A binder for this site on a helix-turn-helix transcriptional regulator from Bradyrhizobium faced a problem of mixed chemistry. Small and aliphatic side chains lay among acidic and basic ones, across helices and loops, so covering the nonpolar surface also meant accommodating charges of both signs.

Target sequence: MDVRAIFGTNMRRYRLAAELSQEELAARMGVEQYYISGLEAGRRNPTLETVARVAKALGVKVGQLFEERARVKGPQVGSRRKST

Starting antibody Fv: VH: DVQLQESGPSLVKPSQTLSLTCSVTGDSERFYWPSWIRKFPGNRLEYMGYVTGGDDTYYNPSLKSRISITRDTSKNQYYLDLNSVTTEDTATYYCANAYNYYWGQGTLVTVSA VL: DIVLTQSPATLSVTPGNSVSLSCRASQSFSSNLHWYQQKSHESPRLLIKFASTRASGIPSRFSGSGSGTDFTLSINSVETEDFGMYFCQQGSTEPYTFGGGTKLEIK

Folding the sequences together gives this model.
């Protein structure tokens, strides 16, 4: 179990559900876009405070950022989502 | 899609509490930053406050002693309570989500004796 | 509080012409500036998020630019359905604030 990868995957999921680019989420959090990119890729080891800031910025509970889904569909959770 | 609908009284007497409900339908995973905004006569908009998924609240300092925003995620609803209203609280009240990307239709509340 | 000053208060335009609406902030912030359209008896509709990104479904004749303290909403070739109120809103510093609005009306 790679907890950083789980966090990054859920972070990306909820960011996309909010219709935010990485740059837009970065602006909301007052950080640079590459910081968001690194978190989502599982390449950073965030502090608990950083996790809480991400949850607040996405409007979700901290626990949602650590959900383990047995099956995660790609960006195509329904190929119907072709609008960009 | 996320849809929001305000409900509550259209007329409230001075000194009473204004209580409104926002019902959220659609994808519950997109229920972000439940917030309330109001529009006064004369087109001035005021951001009232929000509650987060972590139950952090923010209230506009102009309303801090009078306002409460709460939510019930099991019902996909969130609530506005505004205490001790005056005629200056007459406005159209909107619920909104995700930094106001999704707005309800608005409900006009008149405060009158 | 960050005060947003919109100008002009009213802008009269003949359909087909292009216009620019101004939003100026009392202090600098990044791109956390959003534009809304509101027609009579309707809720606000998001046009532009984060200064320059069109919201989903918004026609390409709408565009946004600016940073710091000076932001602009541009409408190329105004159509009759574009008349109404336009508001800017900052999401950088609580309390989040709105501009006083620009009314776009037919000349």
């Amino acid at each position: 179990m790679d907890v950083r990868a789980i966090f990054g995957t859920n972070m990306r999921r909820y960011r996309l559900a909010a219709e935010l680019s990485q740059e837009e989420l970065a602006a909301r959090m007052g950080v640079e876009q590459y910081y968001i990119s690194g978190l989502e890729a599982g390449r950073r080891n965030p502090t608990l405070e950083t996790v809480a800031r991400v949850a607040k910025a996405l409007g979700v509970k901290v626990g949602q950022l650590f959900e383990e889904r047995a099956r995660v569909k790609g960006p195509q959770v329904g190929s119907r989502r072709k609008s960009t | 899609d996320v849809q929001l609908q305000e409900s509550g009284p259209s007329l409230v007497k001075p000194s009473q509490t204004l209580s409104l409900t926002c019902s959220v339908t659609g994808d519950s995973e997109r229920f972000y930053w439940p917030s309330w905004i109001r529009k006064f006569p004369g087109n001035r908009l005021e951001y009232m406050g929000y509650v987060t998924g972590g139950d952090d609240t923010y209230y506009n300092p102009s309303l801090k002693s009078r306002i409460s925003i709460t939510r019930d995620t099991s019902k996909n609803q969130y609530y506005l309570d505004l205490n001790s209203v005056t005629t200056e609280d007459t406005a159209t009240y909107y619920c909104a989500n995700a930094y106001n990307y999704y707005w309800g239709q608005g409900t006009l509340v008149t405060v009158s004796a | 509080d960050i005060v947003l000053t919109q100008s002009p208060a009213t802008l009269s335009v003949t359909p087909g012409n292009s216009v620019s609406l101004s939003c100026r902030a009392s202090q600098s912030f990044s791109s956390n500036l959003h534009w809304y359209q509101q027609k009579s008896h309707e809720s606000p509709r998001l046009l532009i998020k984060f200064a320059s990104t069109r919201a989903s479904g918004i026609p390409s004749r709408f565009s946004g630019s600016g940073s710091g303290t000076d932001f602009t909403l541009s409408i190329n070739s105004v159509e009759t359905e574009d008349f109404g109120m336009y508001f800017c809103q900052q999401g950088s510093t609580e309390p989040y604030t709105f501009g006083g609005g620009t009314k776009l009306e037919i000349k």

All structures and binding effects here were computed, not measured, and may be mistaken. Numbering is sequential along each chain; antibody residues are labelled heavy or light, and unlabelled ones belong to the target.

The first variant was heavy Y50L+Y99F+Y102E with light F50Y. Heavy Tyr99 had hydrogen-bonded to Arg28, light Phe50 had rested on Leu20, Glu24 and Ala27, and heavy Tyr50 and Tyr102 had grazed Lys56 and Glu19, respectively. Predicted binding was weaker, with no reliable pose to explain why. The starting design remained the incumbent, the best so far and the base for further substitutions.

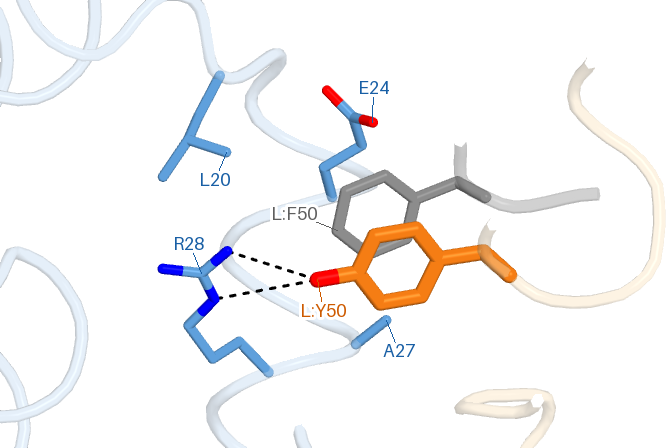
Light F50Y is shown with the old side chain gray, the new one orange, and target Leu20, Glu24, Ala27 and Arg28 blue. These views use one predicted model apiece and draw its polar contacts as dashes; the discussion ignores those that don't recur across predictions.

Next came heavy F31I+Y99F with light G91D. Of the replaced residues, only heavy Tyr99 in CDR-H3 had held a steady contact, with Arg28. The combination was computed to be favorable and became the incumbent. Heavy Phe99 packed against Ala18, Leu20, Arg28 and Leu58, while Arg28 gained a salt bridge to light Asp91 and contact with light Phe50. Heavy Ile31 found no steady partner. Plausibly, the carboxylate satisfied the arginine's charge while the ring covered nonpolar surface.

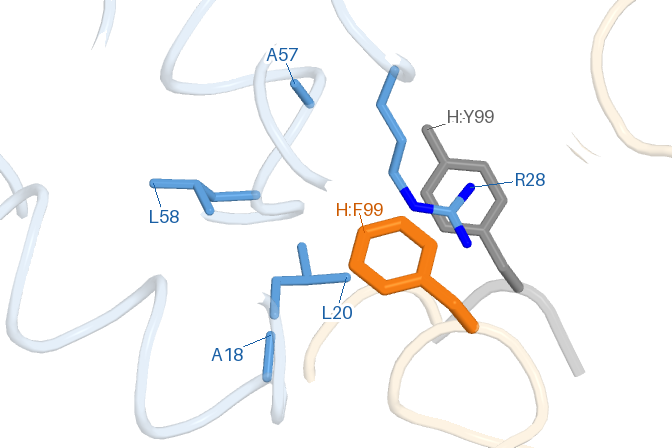
Heavy Y99F is shown with target Ala18, Leu20, Arg28 and Leu58.

Heavy R30K+T52V+D56F altered an arginine paired with Glu19, a threonine against Gly59 and an aspartate brushing Lys56. Binding was predicted to weaken. Heavy Val52 still met Gly59, and heavy Phe56 and Tyr50 engaged Lys56, but heavy Lys30 made no salt bridge, and heavy Trp33 and Gly53 lost their hold on Gly59. Those losses apparently outweighed the added packing.

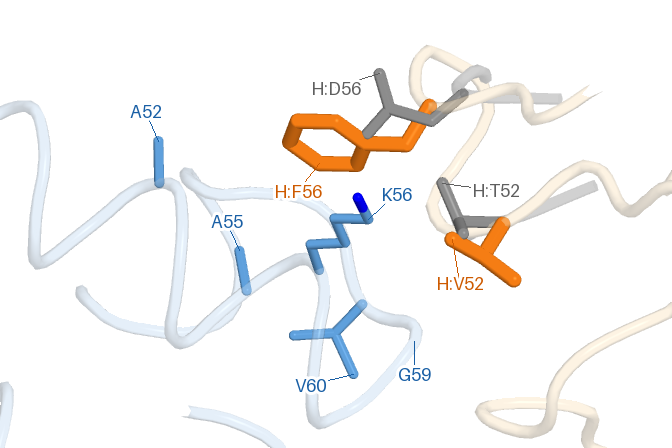
Heavy T52V+D56F is shown with target Ala55, Lys56 and Gly59.

Heavy G53W was then combined with light N32H+H34Q+D91R. Heavy Gly53 had shared a backbone hydrogen bond with Gly59, and all three light residues had bordered Arg28. The result was computed to be unfavorable. No dependable pose emerged, though an arginine facing Arg28 would be expected to repel it.

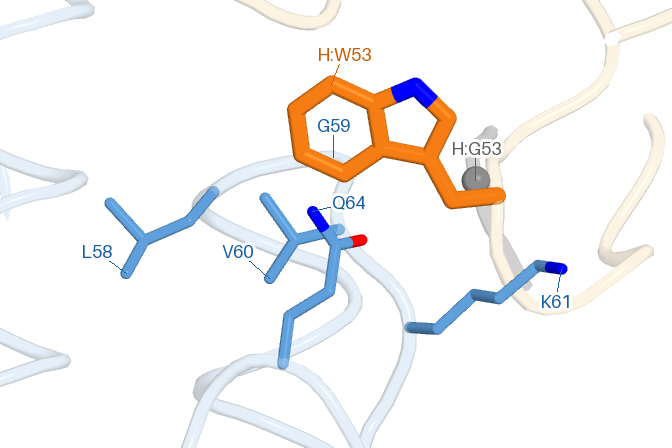
Heavy G53W is overlaid on the earlier pose near target Gly59, Val60 and Lys61.

Heavy Y32L+W33Y with light D91R changed the salt-bridge partner of Arg28 and two CDR-H1 rings, one against Ala17 and Ala18, the other against Lys56, Ala57 and Gly59. Predicted binding was far weaker. The complex was uncertain, and the charge reversal could not be separated from the ring changes.

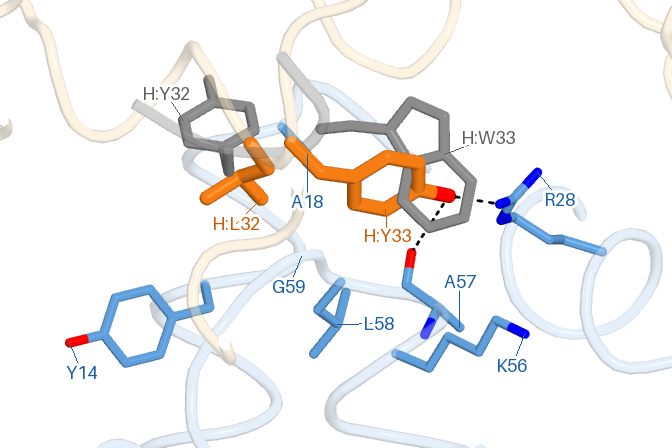
Heavy Y32L+W33Y is shown with target Ala18, Lys56, Ala57 and Gly59.

In heavy E29I+I31F+T52N, the outgoing glutamate had paired with Arg13 and Arg69, the isoleucine had lacked steady contacts, and the threonine had touched Gly59. This set was computed to be strongly unfavorable. Without a trustworthy pose, the cause stayed open.

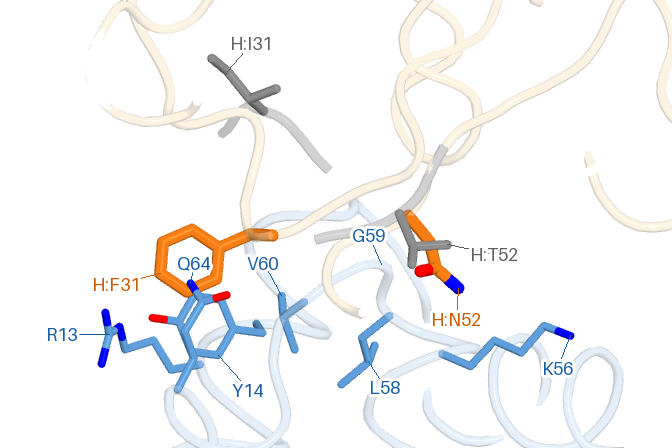
Heavy I31F+T52N is overlaid on the earlier pose near target Tyr14, Gly59 and Val60.

Heavy D56F with light N32D+K49E replaced two marginal contacts and light Lys49, a framework residue that had bonded to the Glu19 backbone and paired with Glu24. Modelled binding became much weaker. The geometry was unresolved, but placing an acid beside Glu24 probably turned attraction into repulsion.

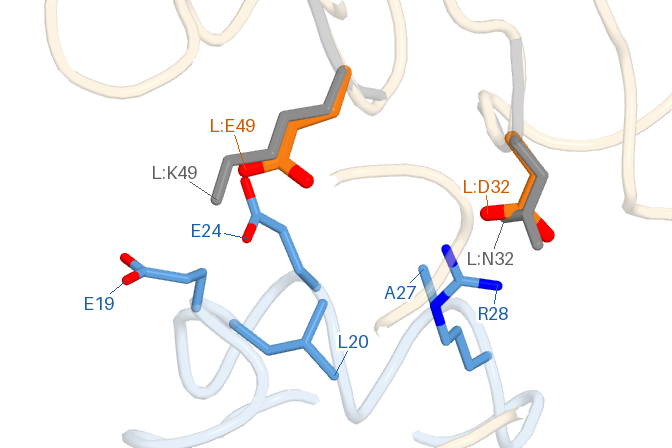
Light N32D+K49E is overlaid on the earlier pose near target Glu19, Glu24 and Arg28.

The following variant joined heavy Y50I+G54R to light K49I+F50S. The heavy residues had skimmed Lys56, Val60 and Lys61, whereas the light pair had covered Glu19, Leu20, Glu24, Ala27 and Arg28. The prediction was for far weaker binding. No clear pose resulted; removing a charge and its neighboring ring may have stripped that patch of partners.

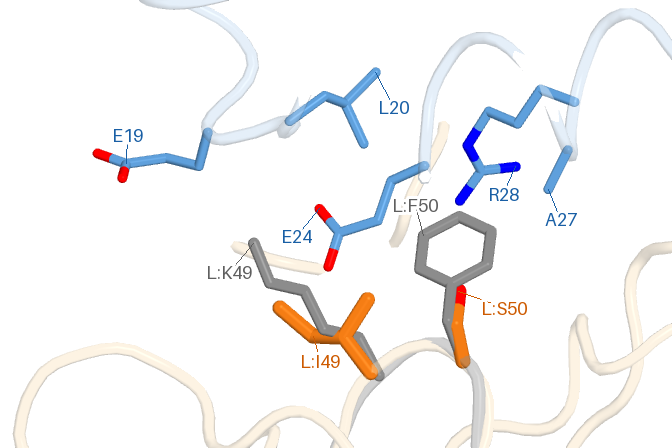
Light K49I+F50S is overlaid on the earlier pose near target Glu19, Leu20 and Glu24.

Heavy R30I+Y101I with light D91N exchanged two residues touching Glu19 and the aspartate paired with Arg28. It was computed to be unfavorable. New contacts could not be assigned, but neutral side chains could preserve neither the Glu19 nor the Arg28 salt bridge, a likely cost.

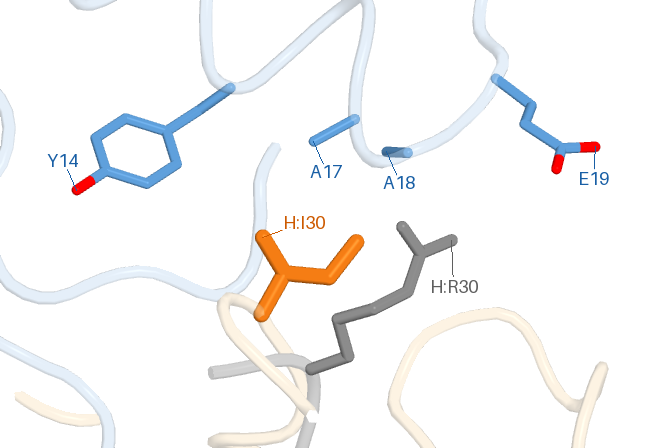
Heavy R30I is shown with target Tyr14, Ala17, Ala18 and Glu19.

Heavy R30F+Y101W with light F50Y changed the same Glu19 partners and the ring lying across Leu20, Glu24, Ala27 and Arg28. Predicted binding came out much weaker, with no settled pose. Lost charge pairing or added bulk could have contributed.

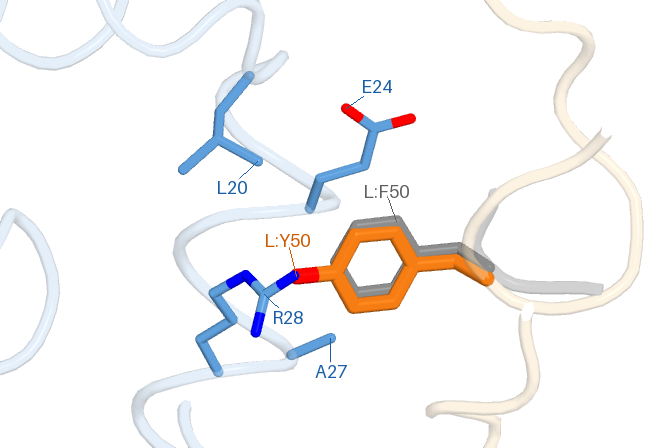
Light F50Y is overlaid on the earlier pose near target Leu20, Glu24, Ala27 and Arg28.

Heavy G53K+G54W with light F50L replaced that ring again, along with two CDR-H2 glycines beside Gly59, Val60 and Lys61. The computed effect was highly unfavorable. Although the pose was unreliable, large side chains may have obstructed the close backbone approach that glycine allows.

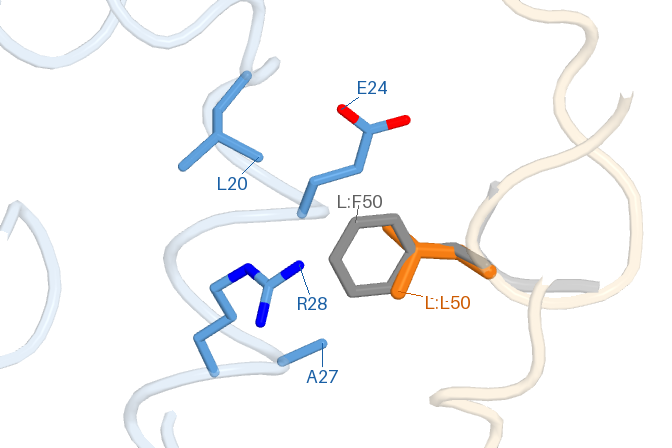
Light F50L is overlaid on the earlier pose near target Leu20, Glu24, Ala27 and Arg28.

Heavy Y50I+G54A+F99R+Y101F involved two glancing contacts, the phenylalanine among Ala18, Leu20, Arg28 and Leu58, and the tyrosine on Glu19. Weaker binding was predicted. No firm structure was available, but arginine seemed ill suited to a largely nonpolar spot beside another arginine.

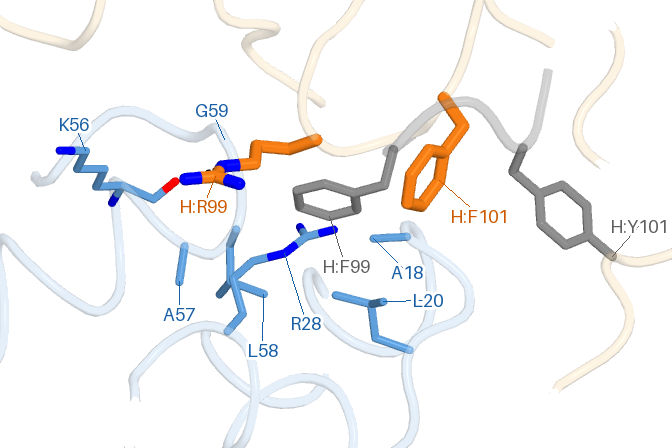
Heavy F99R+Y101F is shown with target Ala18, Leu20, Arg28 and Leu58.

Heavy W33F+N100G came with light D91R+Y96H. Heavy Trp33 had lain against Lys56, Ala57 and Gly59, and light Asp91 had paired with Arg28; the others had no lasting contacts. Binding was computed to be far weaker, and the pose was again doubtful. Every variant carrying light Arg91 had lost, consistent with repulsion, although none isolated it.

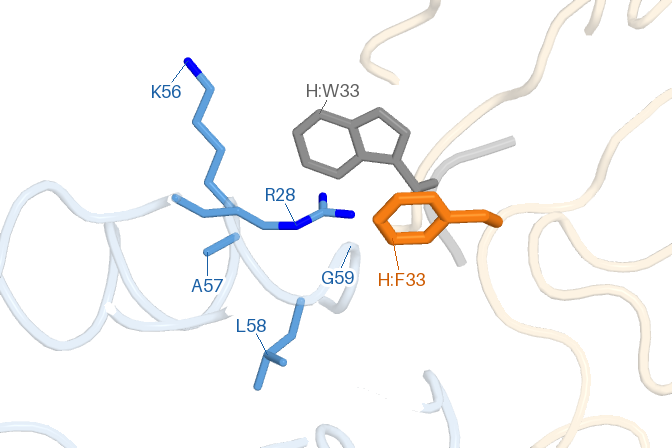
Heavy W33F is shown with target Lys56, Ala57 and Gly59.

Heavy W33Y+Y101K replaced the same tryptophan and the tyrosine resting on Glu19. Predicted binding was stronger, making this the incumbent. Heavy Tyr33 hydrogen-bonded to the Lys56 backbone and lay along Ala57, Leu58 and Gly59, while heavy Lys101 kept the Glu19 packing and added a salt bridge. Each supplied a polar bond while still covering surface, so either could have helped.

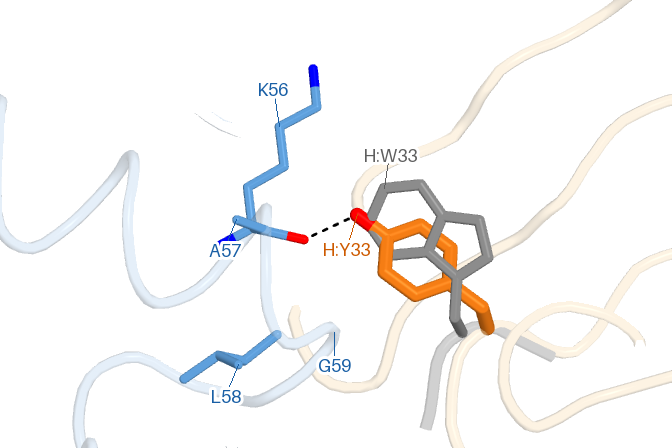
Heavy W33Y is shown with target Lys56, Ala57, Leu58 and Gly59.

Heavy Y32G+P34W+T52N was paired with light N32L. By now heavy Tyr32 only brushed Ala17 and Leu58, heavy Pro34 had no steady contact, heavy Thr52 met Gly59, and light Asn32 grazed Ala27 and Arg28. Computed to be favorable, all four were carried forward. Heavy Gly32 made backbone hydrogen bonds with Leu58 and Gly59, and light Leu32 packed against Ala27 and Arg28. Heavy Asn52 stayed on Gly59, heavy Trp34 found no partner, and heavy Ile31 reached Val60. Removing the ring at heavy position 32 may have let the backbones approach.

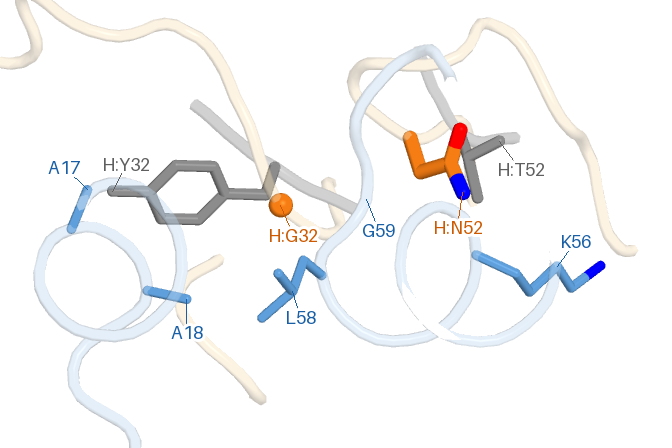
Heavy Y32G+T52N is shown with target Ala17, Leu58 and Gly59.

Heavy E29I+I31V+A98G changed a glutamate touching Ala17 and paired with Arg13, an isoleucine on Tyr14, Ala17 and Val60, and an alanine without steady contact. The variant gave stronger predicted binding and took over as incumbent. Heavy Val31 retained Tyr14 and Val60, heavy Ile29 and Gly98 touched nothing consistently, and heavy Tyr102 stopped packing against Glu19. These contacts did not explain the gain.

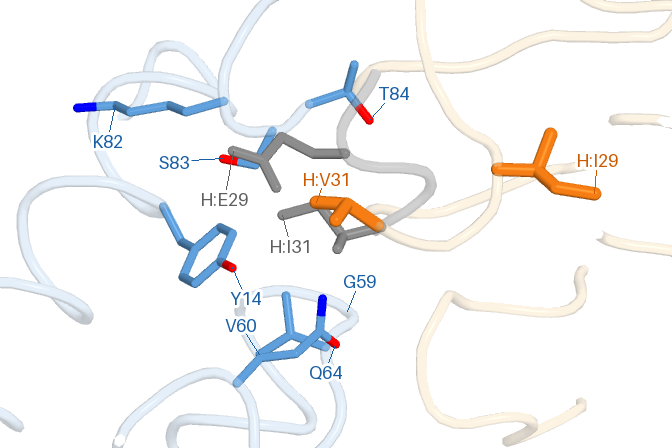
Heavy E29I+I31V is shown near target Tyr14 and Val60, with the old binder overlaid on the new pose.

Heavy G53E+F99Y altered the glycine bonded to Gly59 and the ring against Leu20 and Arg28. Predicted binding was much weaker, leaving the incumbent in place. With no credible pose, crowding at Gly59 and a poorly accommodated hydroxyl both remained possible causes.

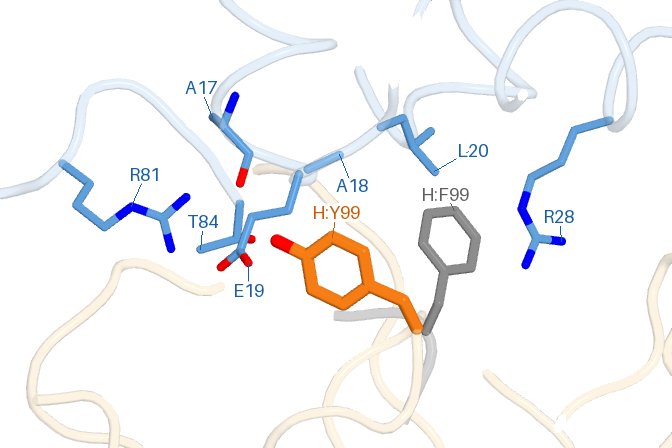
Heavy F99Y is overlaid on the earlier pose near target Ala18, Leu20 and Arg28.

The best design overall carried heavy E29I+F31V+Y32G+W33Y+P34W+T52N+A98G+Y99F+Y101K and light N32L+G91D. Its predicted binding was far stronger than the starting design's, and its interface was modelled with confidence.

Final sequence: VH: DVQLQESGPSLVKPSQTLSLTCSVTGDSIRVGYWSWIRKFPGNRLEYMGYVNGGDDTYYNPSLKSRISITRDTSKNQYYLDLNSVTTEDTATYYCANGFNKYWGQGTLVTVSA VL: DIVLTQSPATLSVTPGNSVSLSCRASQSFSSLLHWYQQKSHESPRLLIKFASTRASGIPSRFSGSGSGTDFTLSINSVETEDFGMYFCQQDSTEPYTFGGGTKLEIK

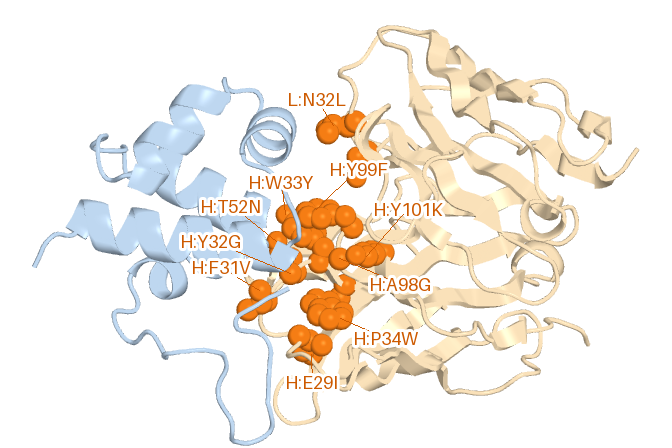
The final complex is shown with the target pale blue, the binder pale orange and the side chains that differ from the start as orange spheres.

Taken together, the predictions favored nonpolar cover bordered by matched charges. Heavy Phe99, light Phe50 and light Leu32 covered the patch around Leu20, Ala27 and Arg28, and a small aliphatic residue at heavy position 31 met Tyr14 and Val60. An acid at light position 91 paired with Arg28, and lysines at light 49 and heavy 101 paired with Glu24 and Glu19, respectively. Heavy Asp55 added a salt bridge to Lys61, and heavy Tyr102 a hydrogen bond to Glu19.

Around Gly59, the models favored backbone recognition, with glycines at heavy 32 and 53 bonding to that residue and heavy Tyr33 reaching the Lys56 backbone. They argued against like charges facing Arg28 or Glu24, side chains at heavy 53 and 54, and replacing light Phe50 or heavy Phe99. Because substitutions always came in groups, each of these preferences remained an inference.